# Fitting a minibinder to the strand edge of an IclR regulator

On an IclR-family transcriptional regulator from Desulfoluna, an exposed strand edge runs beside a patch of hydrophobic side chains and a pair of neighboring loops. A 78-residue minibinder is modelled across this surface, with its first strand paired to the target's strand and its first helix lying over the patch. The structures and outcomes that follow reflect how a prediction model sees the interface, and none was measured in a lab.

The target sequence: MIQGAQSVYRTLNILKMIIQRGESPTTLKEVSEAMEITTSTAHRLLSVLTDCGFLSFDQKHKTYIIGSDSVIYSGLSMEHYVRTSFGALAGNVARLFGYTTSLFIRDGDDCKCVGIFQGTNVIQLAACRPGERAPLGFGSPSMGMLAFLDDEKITAILDRNKERLRDVLLVDRETLMEYVALSRKLGYGYAESFLVQGGLGVSYPLKFEGKLVGAMAVDALVGREWESKREELVGYLKQNIG

The starting binder: SEIYRVYVTVRISAEKFDETIRQAKDIIRIFIRSAPPSKLRELTVIDEEGNVARVYVYVEGDEVVVEISGPLADYVRR

Predicted complex (target, then binder):
Amino acid sequence: MIQGAQSVYRTLNILKMIIQRGESPTTLKEVSEAMEITTSTAHRLLSVLTDCGFLSFDQKHKTYIIGSDSVIYSGLSMEHYVRTSFGALAGNVARLFGYTTSLFIRDGDDCKCVGIFQGTNVIQLAACRPGERAPLGFGSPSMGMLAFLDDEKITAILDRNKERLRDVLLVDRETLMEYVALSRKLGYGYAESFLVQGGLGVSYPLKFEGKLVGAMAVDALVGREWESKREELVGYLKQNIG
Amino acid sequence: SEIYRVYVTVRISAEKFDETIRQAKDIIRIFIRSAPPSKLRELTVIDEEGNVARVYVYVEGDEVVVEISGPLADYVRR
Repeated sequence: MIQGAQSVYRTLNILKMIIQRGESPTTLKEVSEAMEITTSTAHRLLSVLTDCGFLSFDQKHKTYIIGSDSVIYSGLSMEHYVRTSFGALAGNVARLFGYTTSLFIRDGDDCKCVGIFQGTNVIQLAACRPGERAPLGFGSPSMGMLAFLDDEKITAILDRNKERLRDVLLVDRETLMEYVALSRKLGYGYAESFLVQGGLGVSYPLKFEGKLVGAMAVDALVGREWESKREELVGYLKQNIG
Repeated sequence: SEIYRVYVTVRISAEKFDETIRQAKDIIRIFIRSAPPSKLRELTVIDEEGNVARVYVYVEGDEVVVEISGPLADYVRR
């Protein structure tokens, strides 16, 4: 800990605490108690974070939640990291194996397509275009981000996304959960026929400092040659991503 | 409410024109069979000169709608 910077550490720890609480709003008193500081000190630090846009204050309930700058900057940083760290590899996958390959980031209950690399095969399948968002669970591209979460988190996400998924998926919840179990055994996301009959996909999890941040998705339509090519493709991903 | 899209691209080569057109038609049939209410399916058929057929398959009311446009449309409409 750097001497003379204790208030900076406290301010950043308050921000981390509030971000980690997710949808649970936080009162001044809760911050004061959690950080073991006076309410006067907590109010001053919370005011700085709010003025800077990292927190938002609800006047009606006297609570703090994550602010717009926290949402925007974390999304931009995650998108930049995934694109710069894995873009060249995704391009190589598309070129070497011929399938359209895409990059996704996770964003709460959603994922967002942040890059697409068109393959060379006569038929190309994509579940997205760059900038498009979809609910986690929507297809094979989401499996690499969904299947490796705790069961309680998966259930909660799927429940919150239930109506959005009902209108787009060709498979029911039981079948989706079977692919979650299969993906866990395989060590990468895999699904068939979620969005279009005969659609096949690999969704390889991407991590930053051990934390899941997104997935590299490879999608195919038609052809059972996919099974042998999938093994080779996944071997390539394991060697180059880990 | 929200409409999610699936994108398929079929590249036509002069060498395999008839085979590739047949594959595009097969994809249209798959789209029709797999058309849930909120899902728009888009097929782009493109040749070496950049001419396209654009195909949209979606549900409106109780009916599956197929819209086909572009210079190559007649090849895939049959």

Each step makes one or two mutations in the best design so far and is compared with that design. Residues numbered up to 78 are the binder's, and those numbered above 100 are the target's.

## The first strand and the loop after the helix

Step 1 combines Y7K and V10L in the binder's first strand. Y7 pairs its backbone with the target's A126, lays its ring against A126, C128, R129 and E132, and hydrogen-bonds to E132, while V10 only grazes V122 and I123. Predicted binding is far weaker, and the variant cannot be placed on the target with confidence. Losing the ring could be responsible, as could a poor fit for leucine, but the pair does not separate the two.

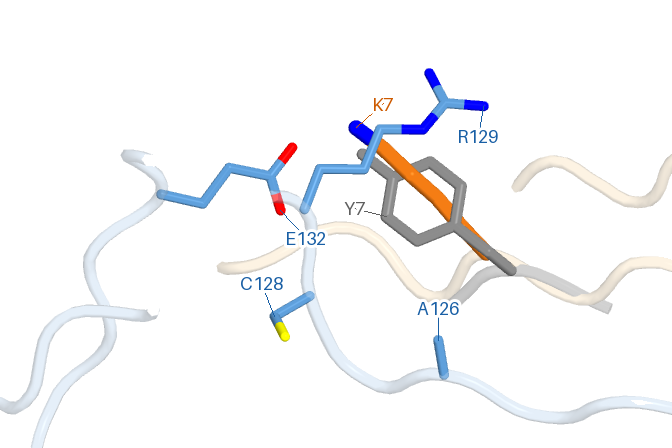
Y7K laid onto the earlier design's pose, with the old side chain in gray, the new one in orange, and target residues A126, C128, R129 and E132 in blue. Dashes in these pictures mark polar contacts in a single prediction; some don't hold up in repeat predictions, and the text doesn't count them.

Step 2 makes S38E in the loop after the first helix, where the serine rests against the target's D167. The variant ranks lower and is dropped. Glutamate keeps little contact with D167, plausibly because the two negative charges repel. Elsewhere the first strand gains some packing, while I30 leaves Q197 and R11 loses its hydrogen bond to N121.

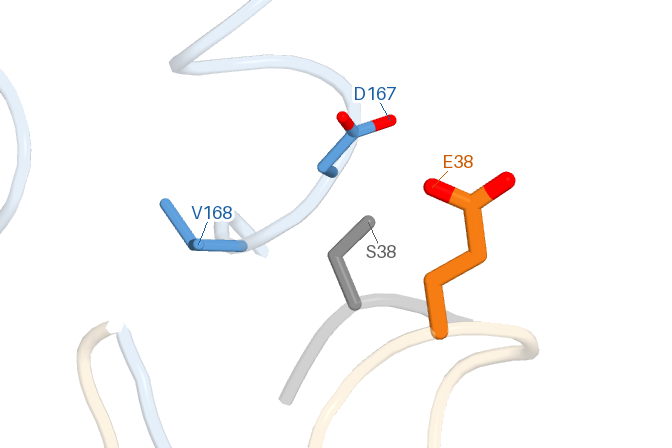
S38E beside the target's D167 and V168.

Step 3, V6M, lengthens a first-strand side chain that sits against the target's L195. Predicted affinity is about the same, so valine stays. Methionine reaches L125 and V196 as well as L195, but R11 loses its hydrogen bonds to the backbone of G119 and N121. The gain and the loss may cancel.

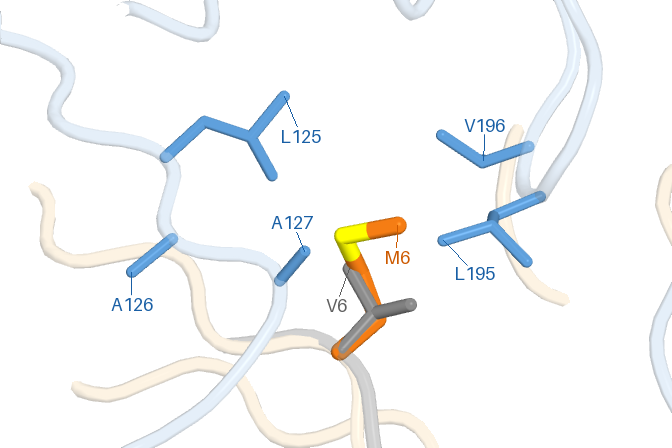
V6M among target residues L125, A126, A127, L195 and V196.

Step 4 tries V10F alone, at the valine that lightly brushes V122 and I123. It scores far below the best design so far, with no reliable bound arrangement to inspect. Both variants that enlarge V10 fare badly, which suggests that the position has little spare room or that the strand benefits from valine's branching close to the backbone.

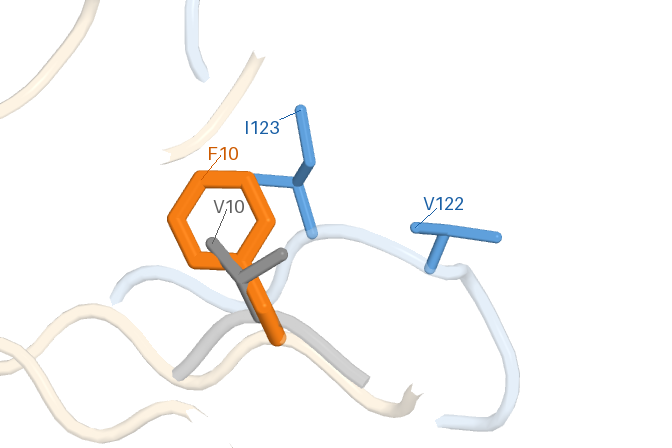
V10F with the target's V122 and I123.

Step 5, R5K, trades one positive side chain for another at a strand position just within reach of A127 and E132. The ranking hardly moves, and arginine is retained. Lysine makes the same marginal contacts, as one might expect of a conservative swap at the rim of an interface.

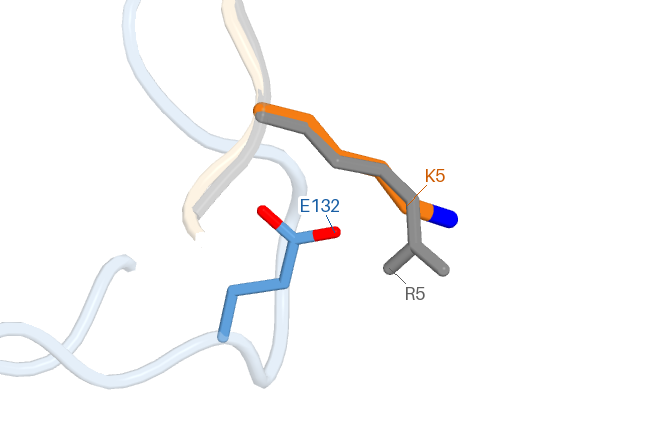
R5K near the target's E132.

Step 6 is P36L, in the loop after the helix, where proline leans on the target's L170. The mutation is computed to be favorable and becomes part of the best design so far. Leucine spreads along D167, V168, L169 and L170, and its neighbors settle in too, P37 against D167 and K39 against V168, although S34 loses a hydrogen bond to Q197. A longer hydrophobic side chain on a less constrained backbone probably lets the two loops fit more closely.

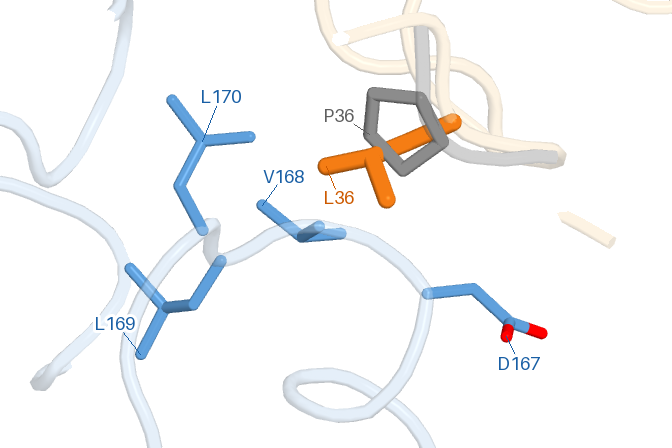
P36L with the target loop from D167 to L170.

## The helix and the hydrophobic patch

Step 7 puts Q23L into the first helix, where glutamine lies against the target's I123. The variant ranks about level and is not kept. Leucine touches the same isoleucine and finds no new partner, so the carbon portion of glutamine may already supply what this contact needs.

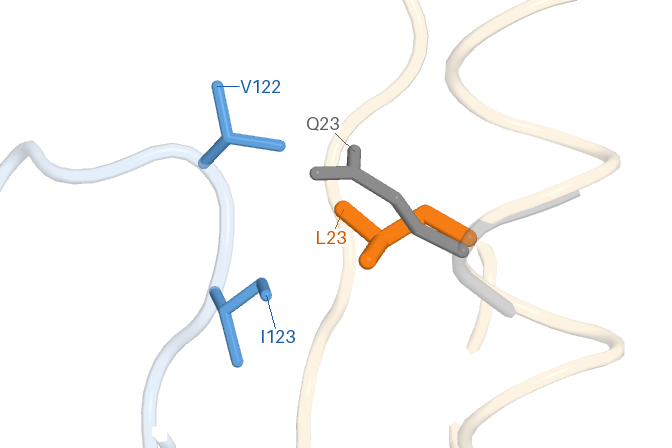
Q23L next to target residues V122 and I123.

Step 8 pairs T20N, at a helix residue that skims V122, with R78L at the binder's C-terminus, which has no lasting contact with the target. Predicted affinity is higher, and both mutations are carried forward. N20 still only skims V122, and L78 has no steady target partner either. The contacts do not explain the gain, and neither mutation can be credited alone.

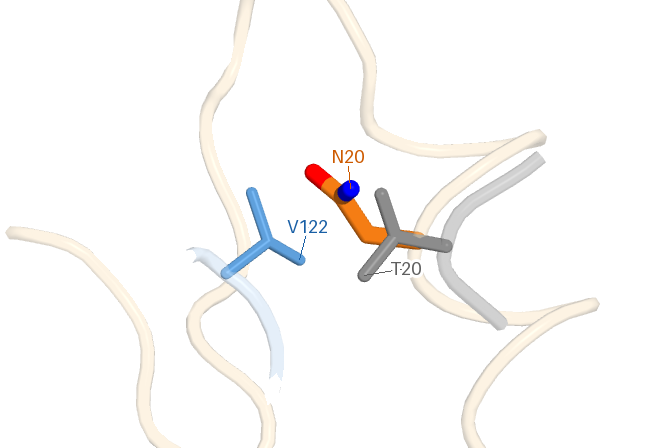
T20N near the target's V122.

Step 9 brings together E2R and V8E. In the best design so far, E2 makes only glancing contact with the target's R164, while V8 in the first strand sits against L221. This variant ranks far lower, and the prediction finds no convincing way to seat it. Glutamate at position 8 would bring a charge into hydrophobic surroundings, and arginine at position 2 would approach another arginine. Either could be costly.

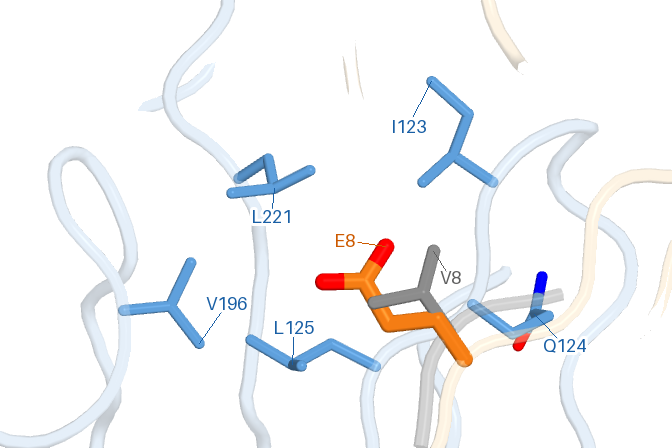
V8E with target residues I123, Q124, L125, V196 and L221.

Step 10 combines Y7D, removing the ring that lies across A126, C128, R129 and E132, with I30W, at a helix position in faint contact with V196 and Q197. Predicted binding is essentially unchanged, and neither is adopted. D7 keeps the backbone pairing with A126 and forms a salt bridge with R129, while W30 presses against V196, Q197 and L221. Meanwhile V8 and I27 lose their packing on L221, and Q23 leaves I123. The new contacts seem to replace old ones without adding to the overall fit.

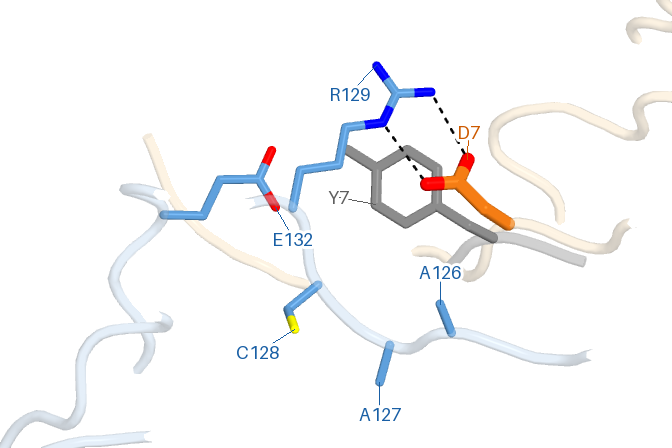
Y7D alongside the target's A126, A127, C128, R129 and E132.

## Around the target's two loops

Step 11, L36Q, puts a polar side chain of similar size in place of the leucine lying along D167 to L170. The change is computed to be unfavorable, so leucine remains. Glutamine hydrogen-bonds to the backbone of V168 and L169 but packs only against L170. The target's D167 also loses its packing with P37 and a backbone hydrogen bond with S38. New hydrogen bonds must replace ones made with water, and here they probably do not repay the lost packing.

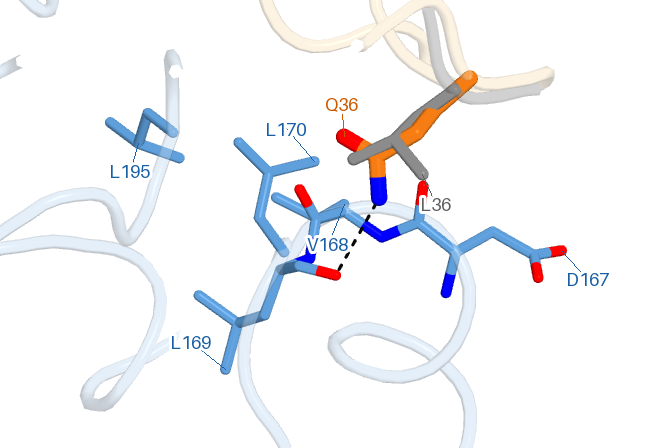
L36Q with target residues D167 to L170 and L195.

Step 12 makes R41L in the second strand, where arginine donates a hydrogen bond to the backbone of the target's L195. It scores above the best design so far and takes its place. Leucine itself only grazes V196, but Y4 gains a hydrogen bond to R164, and R33 now rests against Q197 and hydrogen-bonds to it. The benefit may be indirect: removing a long, charged side chain beside a hydrophobic loop could let the rest of the binder settle.

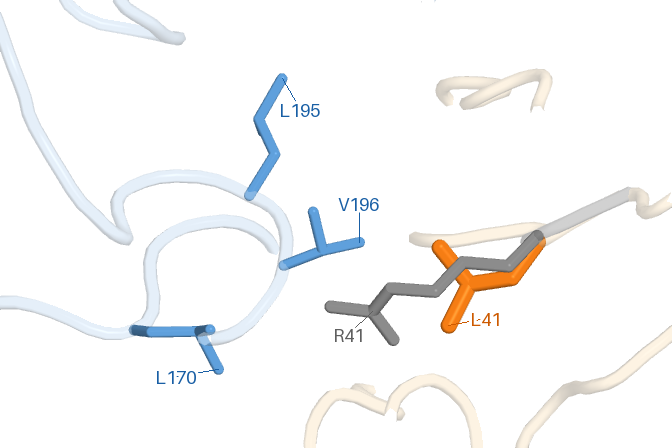
R41L near the target's L170, L195 and V196.

Step 13 joins Y7W with L36R, changing both the tyrosine that hydrogen-bonds to E132 and the leucine that covers D167 to L170. Predicted affinity holds roughly steady, and the pair is set aside. W7 preserves the backbone bond to A126 and contacts I116, A126 and R129. R36 lies against V168 and L170 and hydrogen-bonds to the backbone of L169. Nearby, R5 gains a backbone bond to C128 and a salt bridge with E132, though it also nears the positive R129. Arginine's long carbon stem may partly stand in for leucine, or gains on the strand may mask a loss in the loop.

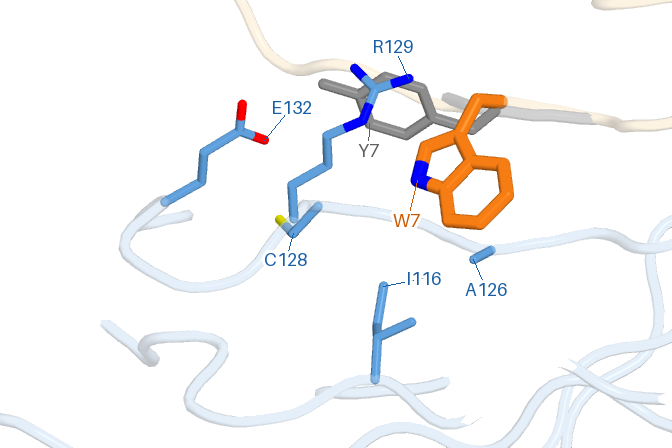
Y7W among target residues I116, A126, C128, R129 and E132.

Step 14, R33N, shortens the helix residue that leans on Q197 and hydrogen-bonds to it. The result is a near tie, and arginine stays. Asparagine scarcely reaches L170 or Q197, which suggests that the arginine's bond is worth little and is unlikely to explain the gain from R41L by itself.

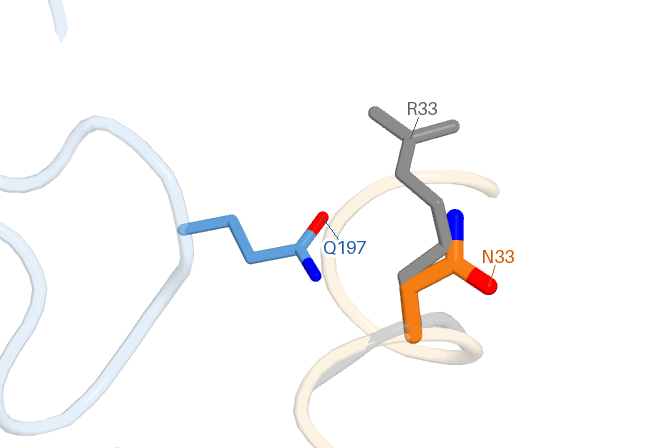
R33N beside the target's Q197.

## Along the rim of the interface

Step 15 combines T9Y and I27V. T9 pairs its backbone with the target's Q124, and I27 in the helix sits loosely near I123 and L221. The variant ranks about the same and is not carried forward. Y9 keeps the pairing, adds packing against Q124 and hydrogen-bonds to R129. V27 retains only a light touch on L221, which I30 now contacts. Either both changes matter little or their effects offset each other.

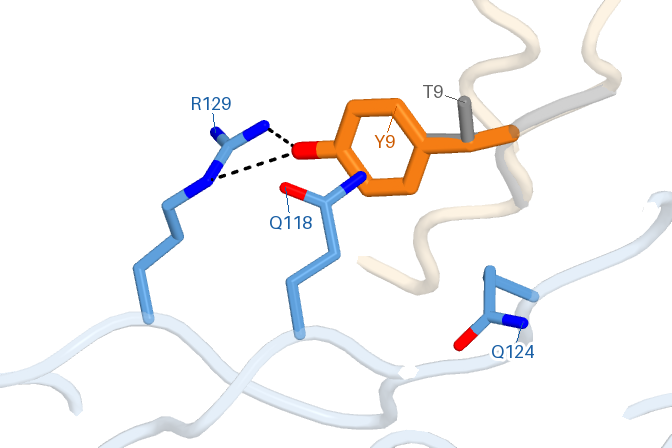
T9Y with target residues Q118, Q124 and R129.

Step 16 reverses a charge in the second strand with K39E. The lysine rests on V168 and hydrogen-bonds to the backbone of V168 and L195. Predicted binding is about as strong as before, and lysine is retained. Glutamate keeps the V168 packing without those bonds, while small contacts come and go elsewhere. The sign of the charge appears to matter little here.

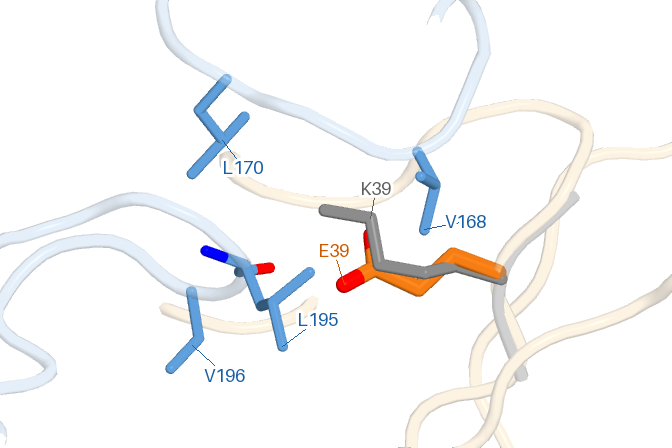
K39E near the target's V168, L170, L195 and V196.

Step 17 tries R11M in the first strand, where arginine pairs its backbone with V122 and also hydrogen-bonds to the backbone of G119. The mutation is computed to be roughly neutral and is left out. Methionine loses the G119 bond but keeps the pairing with V122, likely the more important of the two interactions.

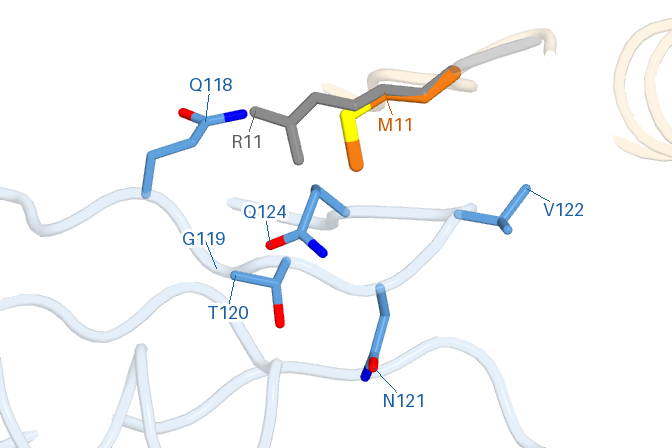
R11M with target residues Q118 to V122 and Q124.

Step 18, S34Y, puts a ring on a helix position where serine touches L170 and V196 and hydrogen-bonds to the backbone of Q197. Predicted affinity shows no clear change, so serine remains. Tyrosine lies against L170 and Q197, giving up the serine's bond, and R33 loses its hold on Q197. Added packing by T9, I27 and K39 may make up the difference.

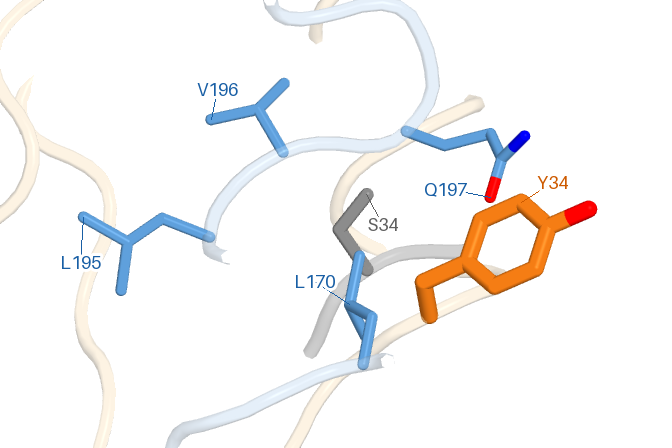
S34Y among the target's L170, L195, V196 and Q197.

## The whole interface

The best design overall is the one from step 12. It carries T20N, P36L, R41L and R78L, ranks far above the starting binder, and has a confidently predicted interface.

Its sequence: SEIYRVYVTVRISAEKFDENIRQAKDIIRIFIRSALPSKLLELTVIDEEGNVARVYVYVEGDEVVVEISGPLADYVRL

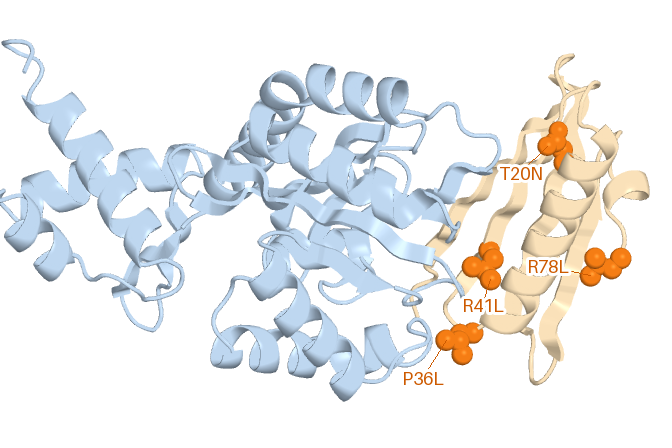
The final complex, with the target in pale blue, the binder in pale orange, and the side chains that differ from the start as orange spheres.

The predictions favor a binder built on strand pairing, with the backbones of positions 7, 9 and 11 bonded to the target's A126, Q124 and V122. Side chains there can vary when the pairing survives, although the replacements at 7 and 9 come only alongside other mutations. Around that strand, the favored design places the aromatic Y4 against A134, P135 and V168, small hydrophobic residues at 6 and 8 against L195, L125 and L221, and F31 against V196. The acidic E2 and E42 meet the target's R164 and R129.

The clearest side-chain preferences are for leucine at 36, where it covers the target's D167 to L170 loop, and leucine over arginine at 41, beside V196. N20 and L78 are favored as a pair, for no evident structural reason. Extra reach at 6 or 34 and side-chain hydrogen bonds at 11, 33 or 39 make little predicted difference.

The predictions argue against a bulky residue at 10, glutamate at 38 next to the target's D167, and proline or glutamine at 36. They also strongly disfavor Y7K with V10L and E2R with V8E, so the cautious choice is to keep valine at both 8 and 10.